Mutating a minibinder against a DUF7734 domain-containing protein from Cyanophyceae

Target: MTNLPSLAARLENYTLKYPQEILLVHTLIDGEEDMVLVFKGFSSSLIRPTAYDPEVPVLPETAVVTSIDQLKSPYQPQSPQYIAQNISLESFIAKITALGL

Starting binder: GEEYLSREDAIALIAELADVYDEEGLSKEEAYMILREFKRHARDGVEFFERLRRRLENLPEAQLERVMERLAEIYEEFKGRFRRQ

Structure prediction before any mutation:
């Protein structure tokens, strides 16, 4: 048994602490590519349908995170304002761990 | 994904709904219901808003009016961006 929150929860907590940041989480779920947006404690897949049950995680523990992009809010569709792109999961986790998240 | 919005517009829509979720302290159940309604029924017009109001009827009246006003603003922003086949 771990005392750490799930990866999904940790990413949401990051965006609650830094509400000017949007995370785009690139994943493989069952071998299929997906992208999960995390912002202000809210998560949604851009590709997979939205589950009716809020207890079903948008980013399941079986997801393989291939990279994370950090963007400034508000999102600008024609000119996205990247803070960082293609961050490895390990690097992002190290950062949020150092922040106490 | 959402066949009715470009990827960039879908990101923008979800981010705006996250703002409502945060500003109003909605439950995730409420927020996901709102998102599903936008993805599925945005072209239904008056019926779309009637369903949203019914599903959110347990909110205090002042909060419900604020939420519905914000959702109407978001709807107007995006209604012309849905690709209809």
């Amino acid at each position: 048994m771990t005392n750490l929150p799930s990866l999904a929860a940790r990413l949401e907590n990051y965006t609650l602490k830094y509400p000017q940041e949007i995370l785009l989480v690139h994943t493989l779920i069952d071998g299929e590519e997906d992208m999960v947006l995390v912002f202000k404690g809210f998560s949604s897949s851009l590709i997979r349908p939205t589950a009716y049950d809020p207890e079903v995680p948008v980013l399941p523990e079986t997801a393989v995170v291939t990279s994370i992009d950090q963007l400034k809010s508000p999102y600008q569709p024609q000119s996205p304002q990247y803070i960082a792109q293609n961050i490895s999961l390990e690097s992002f986790i190290a950062k949020i761990t150092a922040l106490g998240l | 994904g959402e066949e009715y919005l470009s990827r960039e517009d879908a990101i923008a829509l979800i981010a705006e709904l996250a703002d409502v979720y945060d500003e109003e302290g909605l439950s995730k159940e409420e927020a996901y219901m709102i998102l599903r309604e936008f993805k599925r029924h945005a072209r239904d017009g008056v019926e779309f808003f009637e369903r949203l109001r019914r599903r959110l009827e347990n909110l205090p009246e002042a909060q419900l009016e604020r939420v519905m006003e914000r959702l109407a603003e978001i709807y107007e922003e995006f209604k012309g961006r849905f690709r209809r086949q």

Every structure and binding effect below is a computed estimate, and none was measured.

The first step was I11A/K39A/F49V/P60G. Binder I11 had packed against target L24, L37, L46 and Y75, and binder K39 had hydrogen-bonded to target T50; the other two had no stable contact. The variant was predicted to badly underperform the starting binder, and no reliable pose emerged. Stripping the hydrophobic bulk from position 11 was a plausible cause, though not an isolated one.

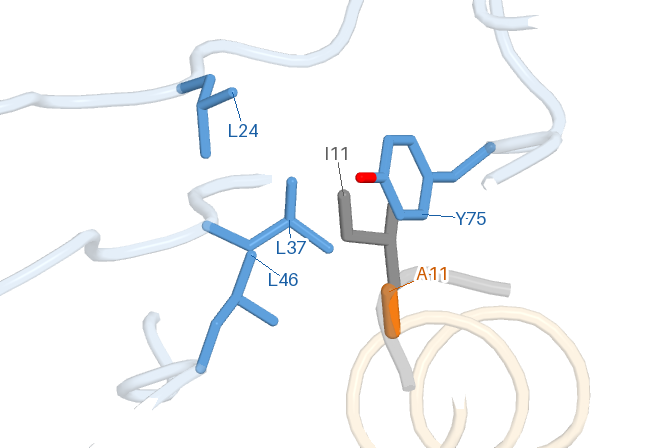
I11A near target L24, L37, L46 and Y75, with the old side chain gray, the new one orange and target residues blue. These views use one predicted model apiece and draw its polar contacts as dashes; only those that persist from model to model count as bonds in the text.

Still from the starting binder, the current lead, came D9E/A15F/E29M/Y32F. A15 had rested on target F39, while Y32 had touched target F42, T50, P54 and V58 and hydrogen-bonded to the S43 backbone. E29 had grazed target P54, and D9 had no lasting partner. Predicted binding deteriorated sharply, with no dependable pose. Crowding at 15 or the missing hydroxyl at 32 could have contributed.

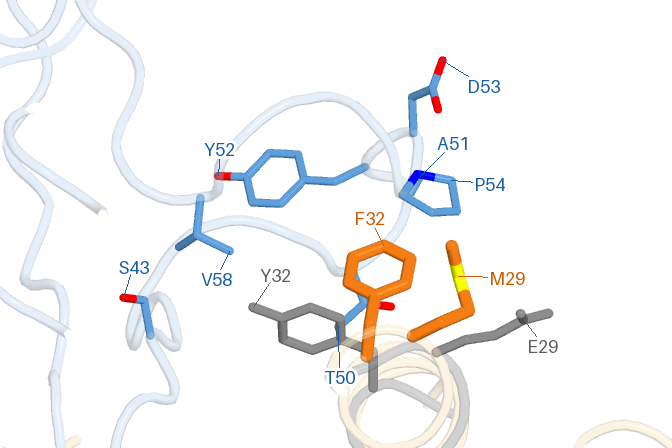
Y32F and E29M near target S43, T50, P54 and V58.

A18K replaced an alanine lying against target F39 and F42. Modelled affinity was far lower than the current lead's, and the complex could not be placed confidently. A long, charged side chain probably fitted poorly against these aromatic rings.

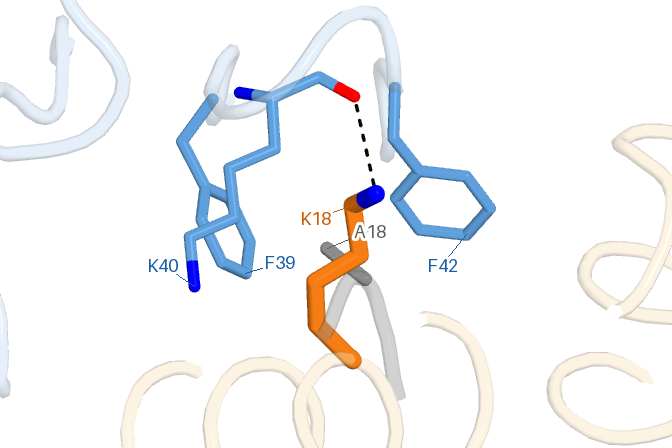
A18K near target F39, K40 and F42.

A18W changed the same alanine. In the prediction, this form performed worse than the current lead. W18 still packed on target F39 and F42, but binder I14 lost F42. Tryptophan seemed to suit the nonpolar site better than lysine while still being too bulky.

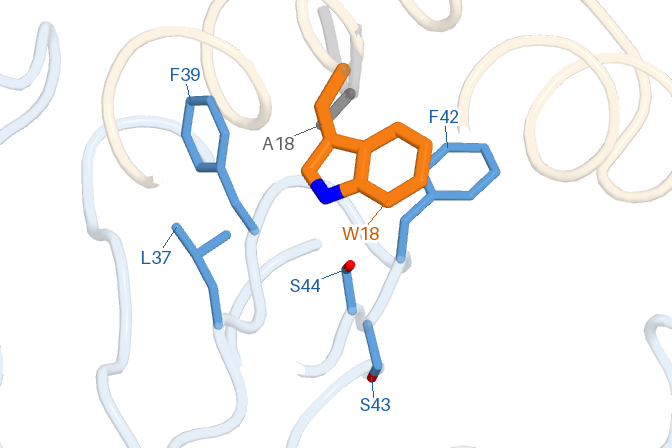
A18W near target L37, F39 and F42.

G1S altered the binder's first residue, which had no regular target contact. The variant was expected to associate about as readily as the current lead. Serine also stayed clear of the target, and the mutation was not kept.

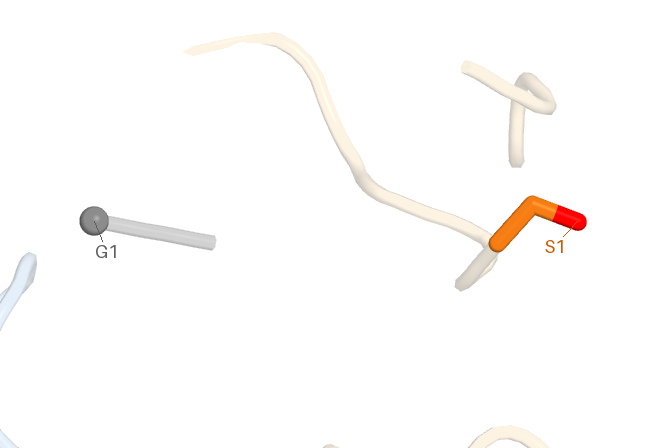
G1S, with the old binder laid onto the new pose and no target residue close enough to draw.

I11H/I14A/A18V/E29D followed. I11 had sat in the target's L24/L37/L46/Y75 patch, I14 on target L37, F42, S44 and L46, A18 on target F39 and F42, and E29 at the edge of target P54. In silico, affinity declined steeply, leaving no trustworthy pose. Making one isoleucine polar and shortening the other probably undermined the first helix's hydrophobic face.

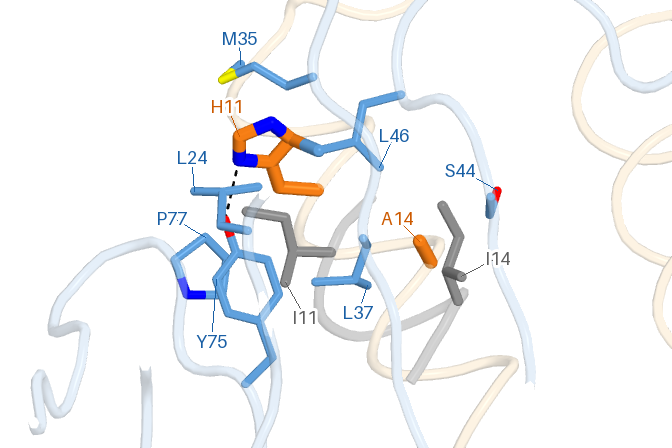
I11H and I14A near target L24, L37, L46 and Y75.

Y32H exchanged the second-helix tyrosine that spanned target F42, T50, P54 and V58 and bonded to the S43 backbone. This binder was predicted to outperform the current lead, and took its place. H32 retained only F42 and T50, and binder K39 lost its bond to T50. A smaller polar ring may have fitted more comfortably, but the contacts did not explain the gain.

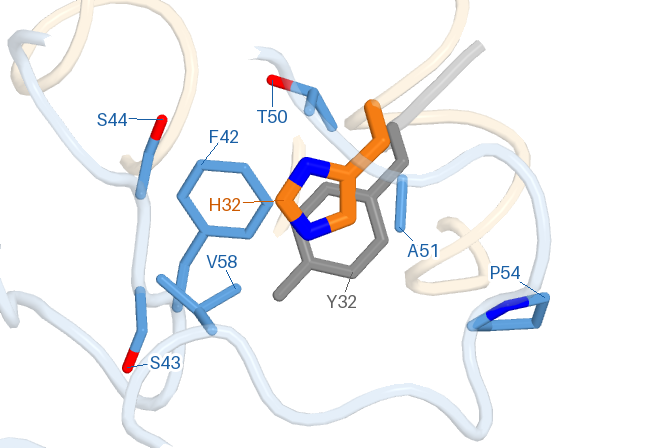
Y32H near target F42, S43, T50 and P54.

Next was R7Y/K28L/E29D/K39R. R7 had packed on target M35, K28 had formed a salt bridge with target E12, E29 had rested on target P54, and K39 had bonded to the target's S45 backbone. Computed binding deteriorated markedly. Y7 kept M35, D29 only brushed P54, and R39 bonded to the S45 and R48 backbones. L28 could not make the salt bridge, a possible source of the loss.

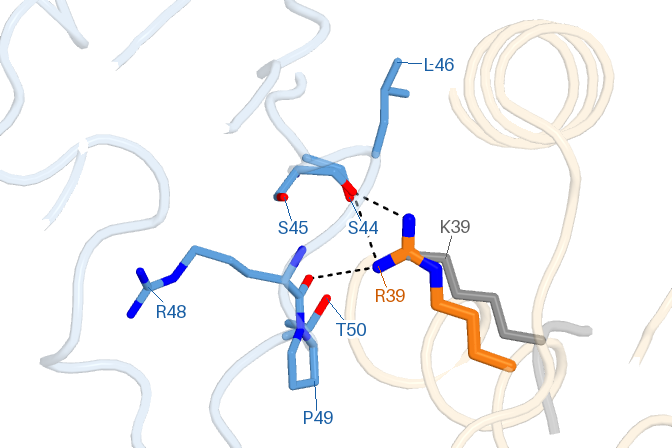
K39R near target S45, R48 and T50.

In I14F/A18V/Y21R/H32L, all the original residues had touched target F42, with I14 also on target L37, S44 and L46, A18 on F39, and H32 on T50. Predicted affinity was lower than the current lead's. F14 spread along the target from L37 to S44, V18 added K40, L32 added P54, and R21 traded F42 for the K40 backbone. Both F14 and binder I11 lacked the former L46 contact, so the broader packing may have unseated the helix.

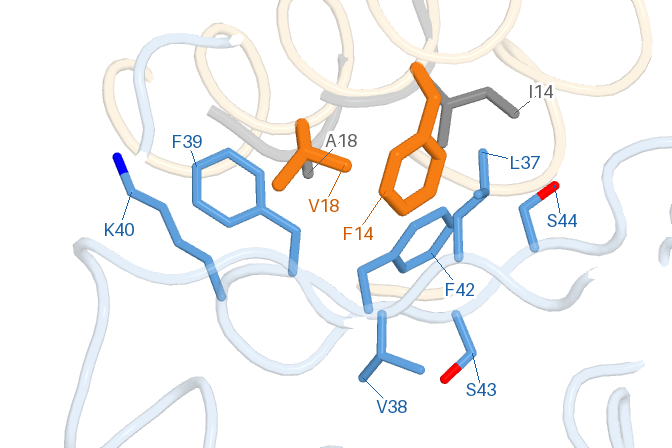
I14F and A18V near target L37, F39, K40 and F42.

E8R/D9N/D19P/A31V came next. E8 had packed on target Y75 and P77, D9 had skimmed P77, D19 had paired with target K40, and A31 had lain on target F42. This form was modelled to perform far worse than the current lead. R8 gained target P80 and a bond to the P77 backbone, and V31 kept F42, but N9 and P19 had no stable partners. Proline may have distorted the helix as well as removing a salt bridge, since binder I14 and A18 both left F42.

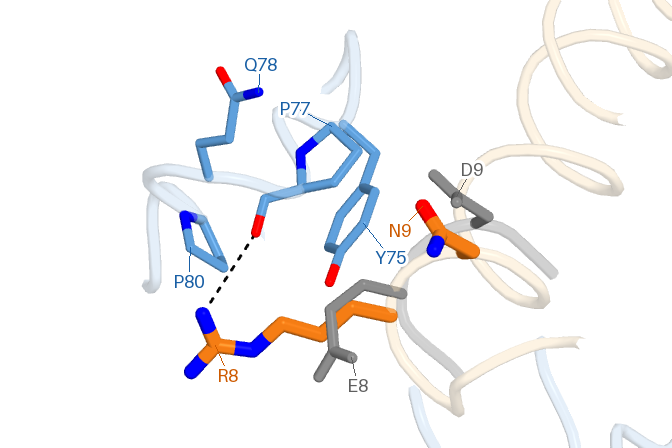
E8R and D9N near target Y75, P77 and P80.

Of the residues changed in E2P/E3Y/K39R/L64R, only K39 had held the target, through the S45 backbone. The variant was expected to associate more readily and became the current lead, carrying Y32H with it. R39 bonded to the target's I47 backbone and packed on P49, P2 and Y3 lightly touched the region around target L46, and R64 stayed off the interface. Arginine's reach may have helped, although this step could not apportion credit.

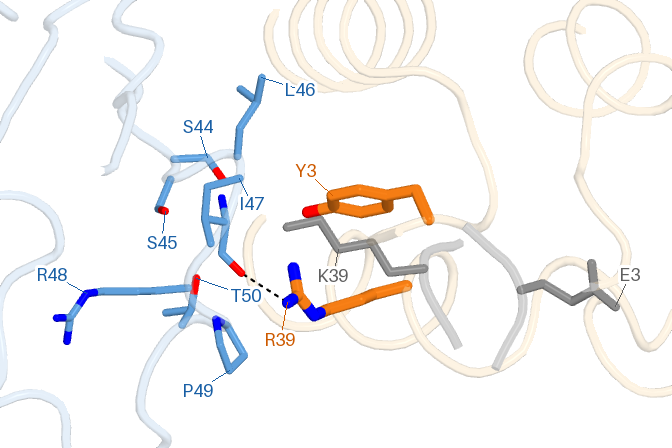
K39R and E3Y near target S45, L46, I47 and P49.

A15M lengthened the alanine resting on target F39. In silico, affinity fell far below the current lead's. M15 reached target I22 and Y75 as well, but binder I11 lost target L24, A12 lost P77 and I14 lost L46. The longer side chain probably pushed its neighbors out of position.

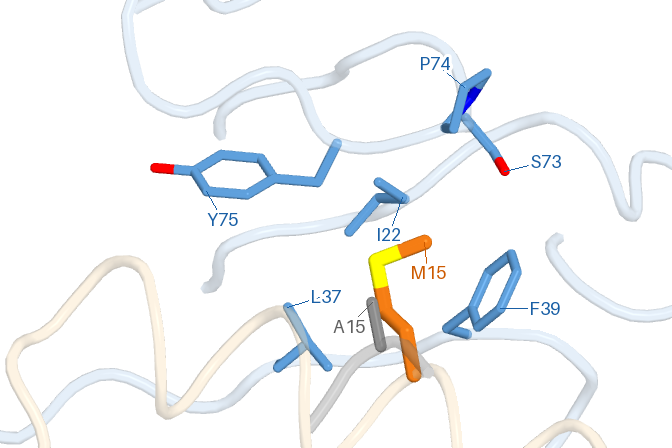
A15M near target I22, F39 and Y75.

H32V replaced a histidine that, in the current lead, packed on target F42 and T50 and hydrogen-bonded to T50. This binder was predicted to underperform. V32 touched target T50, Y52 and P54 but gave up F42 and the hydrogen bond, suggesting that the site preferred a compact ring with polar atoms.

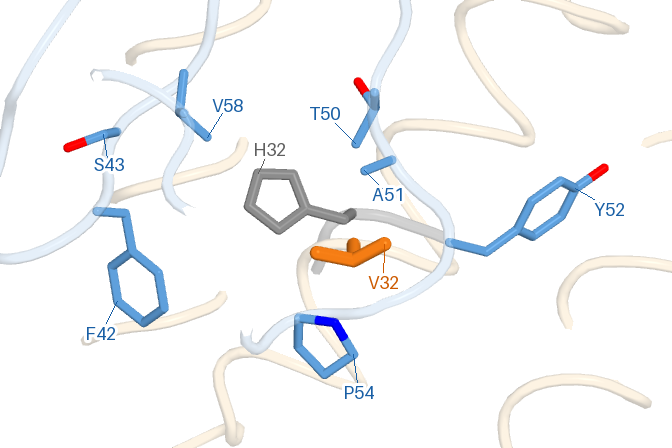
H32V near target F42, T50, Y52 and P54.

R39K reverted the arginine that engaged the target's I47 backbone and P49. Predicted binding deteriorated. K39 bonded instead to target T50 and the S45 and R48 backbones, while binder H32 lost its bond to T50. With charge unchanged, arginine's longer, flatter end seemed the better fit for this loop. This isolated a benefit of R39 in the current lead, though it had not rescued R7Y/K28L/E29D/K39R.

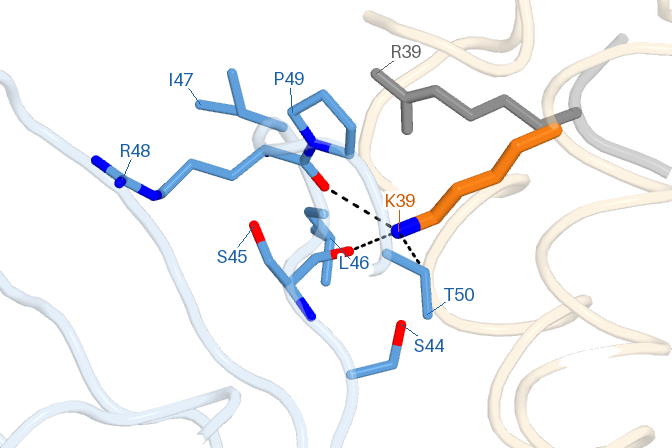
R39K near target S45, I47, P49 and T50.

R7I/I14L/K28Q/A31R changed residues that had engaged, respectively, target M35, L37 and L46, E12, and F42. Computed affinity was much lower than the current lead's. The pose shifted: I7 moved to target L46 and Y75, L14 to F39 and F42, and binder I11 left L24 and L46. R31 kept F42, but Q28 made no salt bridge. The displaced hydrophobic face and the lost charge pair were both plausible causes.

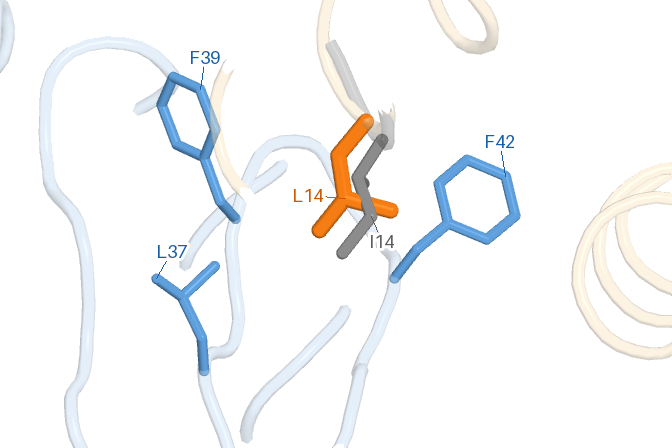
I14L near target L37, F39 and F42, with the old binder laid onto the new pose.

D22E extended an aspartate that packed against target K40 and formed a salt bridge with it. This form was predicted to perform on a par with the current lead and was not adopted. E22 kept the packing without the bridge, perhaps because binder D19 already paired with that lysine.

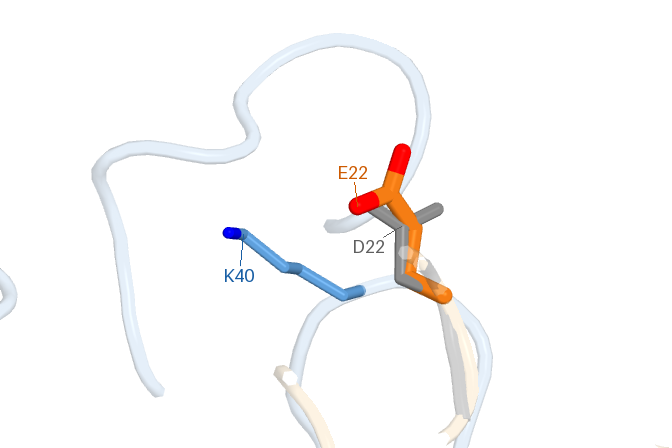
D22E beside target K40.

In Y3D/D9N/A15L/A31I, Y3 had grazed target S44 to L46 and D9 target P77, while A15 and A31 had packed on target F39 and F42, respectively. The variant was expected to associate far less readily than the current lead. D3 and N9 made no lasting contact, and I31 kept F42. L15 added target I22, L37 and Y75, while binder I11 lost L24 and A12 lost P77. The resemblance to A15M pointed to crowding at 15.

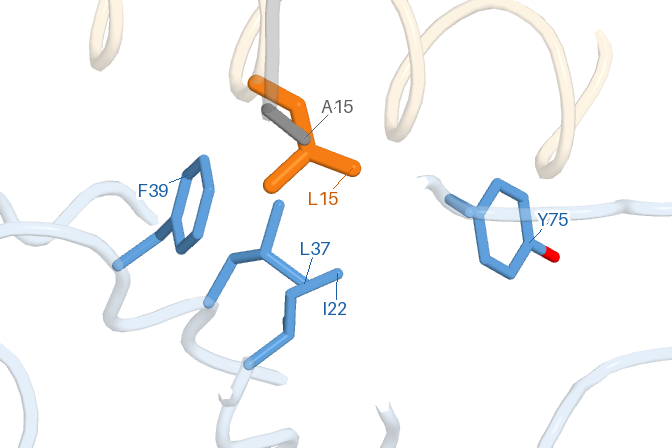
A15L near target I22, L37, F39 and Y75.

R40K swapped a binder arginine that hydrogen-bonded to target Y52. In silico, affinity was about level with the current lead's, which was retained. The lysine found no stable partner, so that bond appeared dispensable.

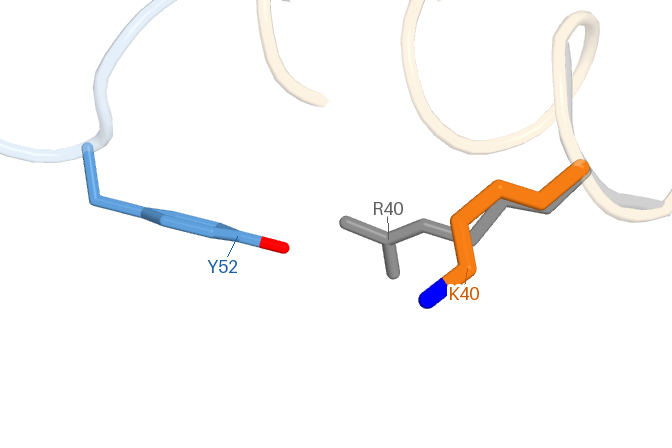
R40K beside target Y52.

The best design was E2P/E3Y/Y32H/K39R/L64R, predicted to bind far better than the start and with a confidently modelled interface.

Final binder: GPYYLSREDAIALIAELADVYDEEGLSKEEAHMILREFRRHARDGVEFFERLRRRLENLPEAQRERVMERLAEIYEEFKGRFRRQ

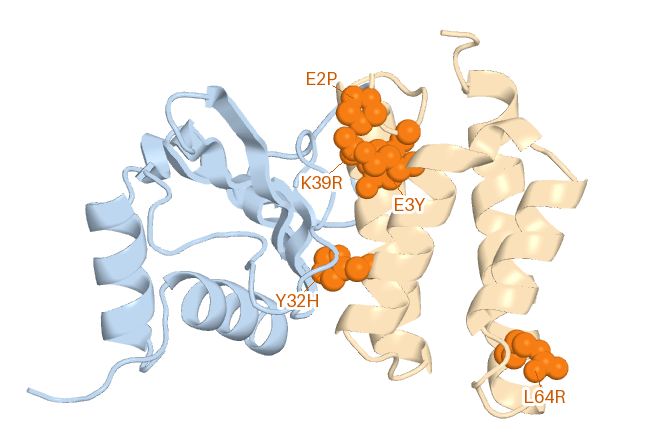
The final complex, with the target pale blue, the binder pale orange and side chains that differ from the start as orange spheres.

Overall, the predictions favored a closely fitting hydrophobic face on the binder's first helix. I11 covered target L24, L37, L46 and Y75, and I14 covered L37 and L46, though both were only mutated alongside other residues. Single mutations supported small alanines at binder 15 and 18, against the target's F39/F42 surface. On the second helix, they supported histidine at 32, by target F42 and T50, and arginine at 39, by target I47 and P49.

The binder's D19 salt bridge to target K40 and its K28 bridge to target E12 looked worth keeping, on the weaker evidence of combined mutations, while positions 1, 22 and 40 tolerated conservative swaps. The predictions argued against bulk at 15, bulk or charge at 18, and probably proline within the first helix. Extra contacts from a larger side chain were a poor bargain when they displaced its neighbors.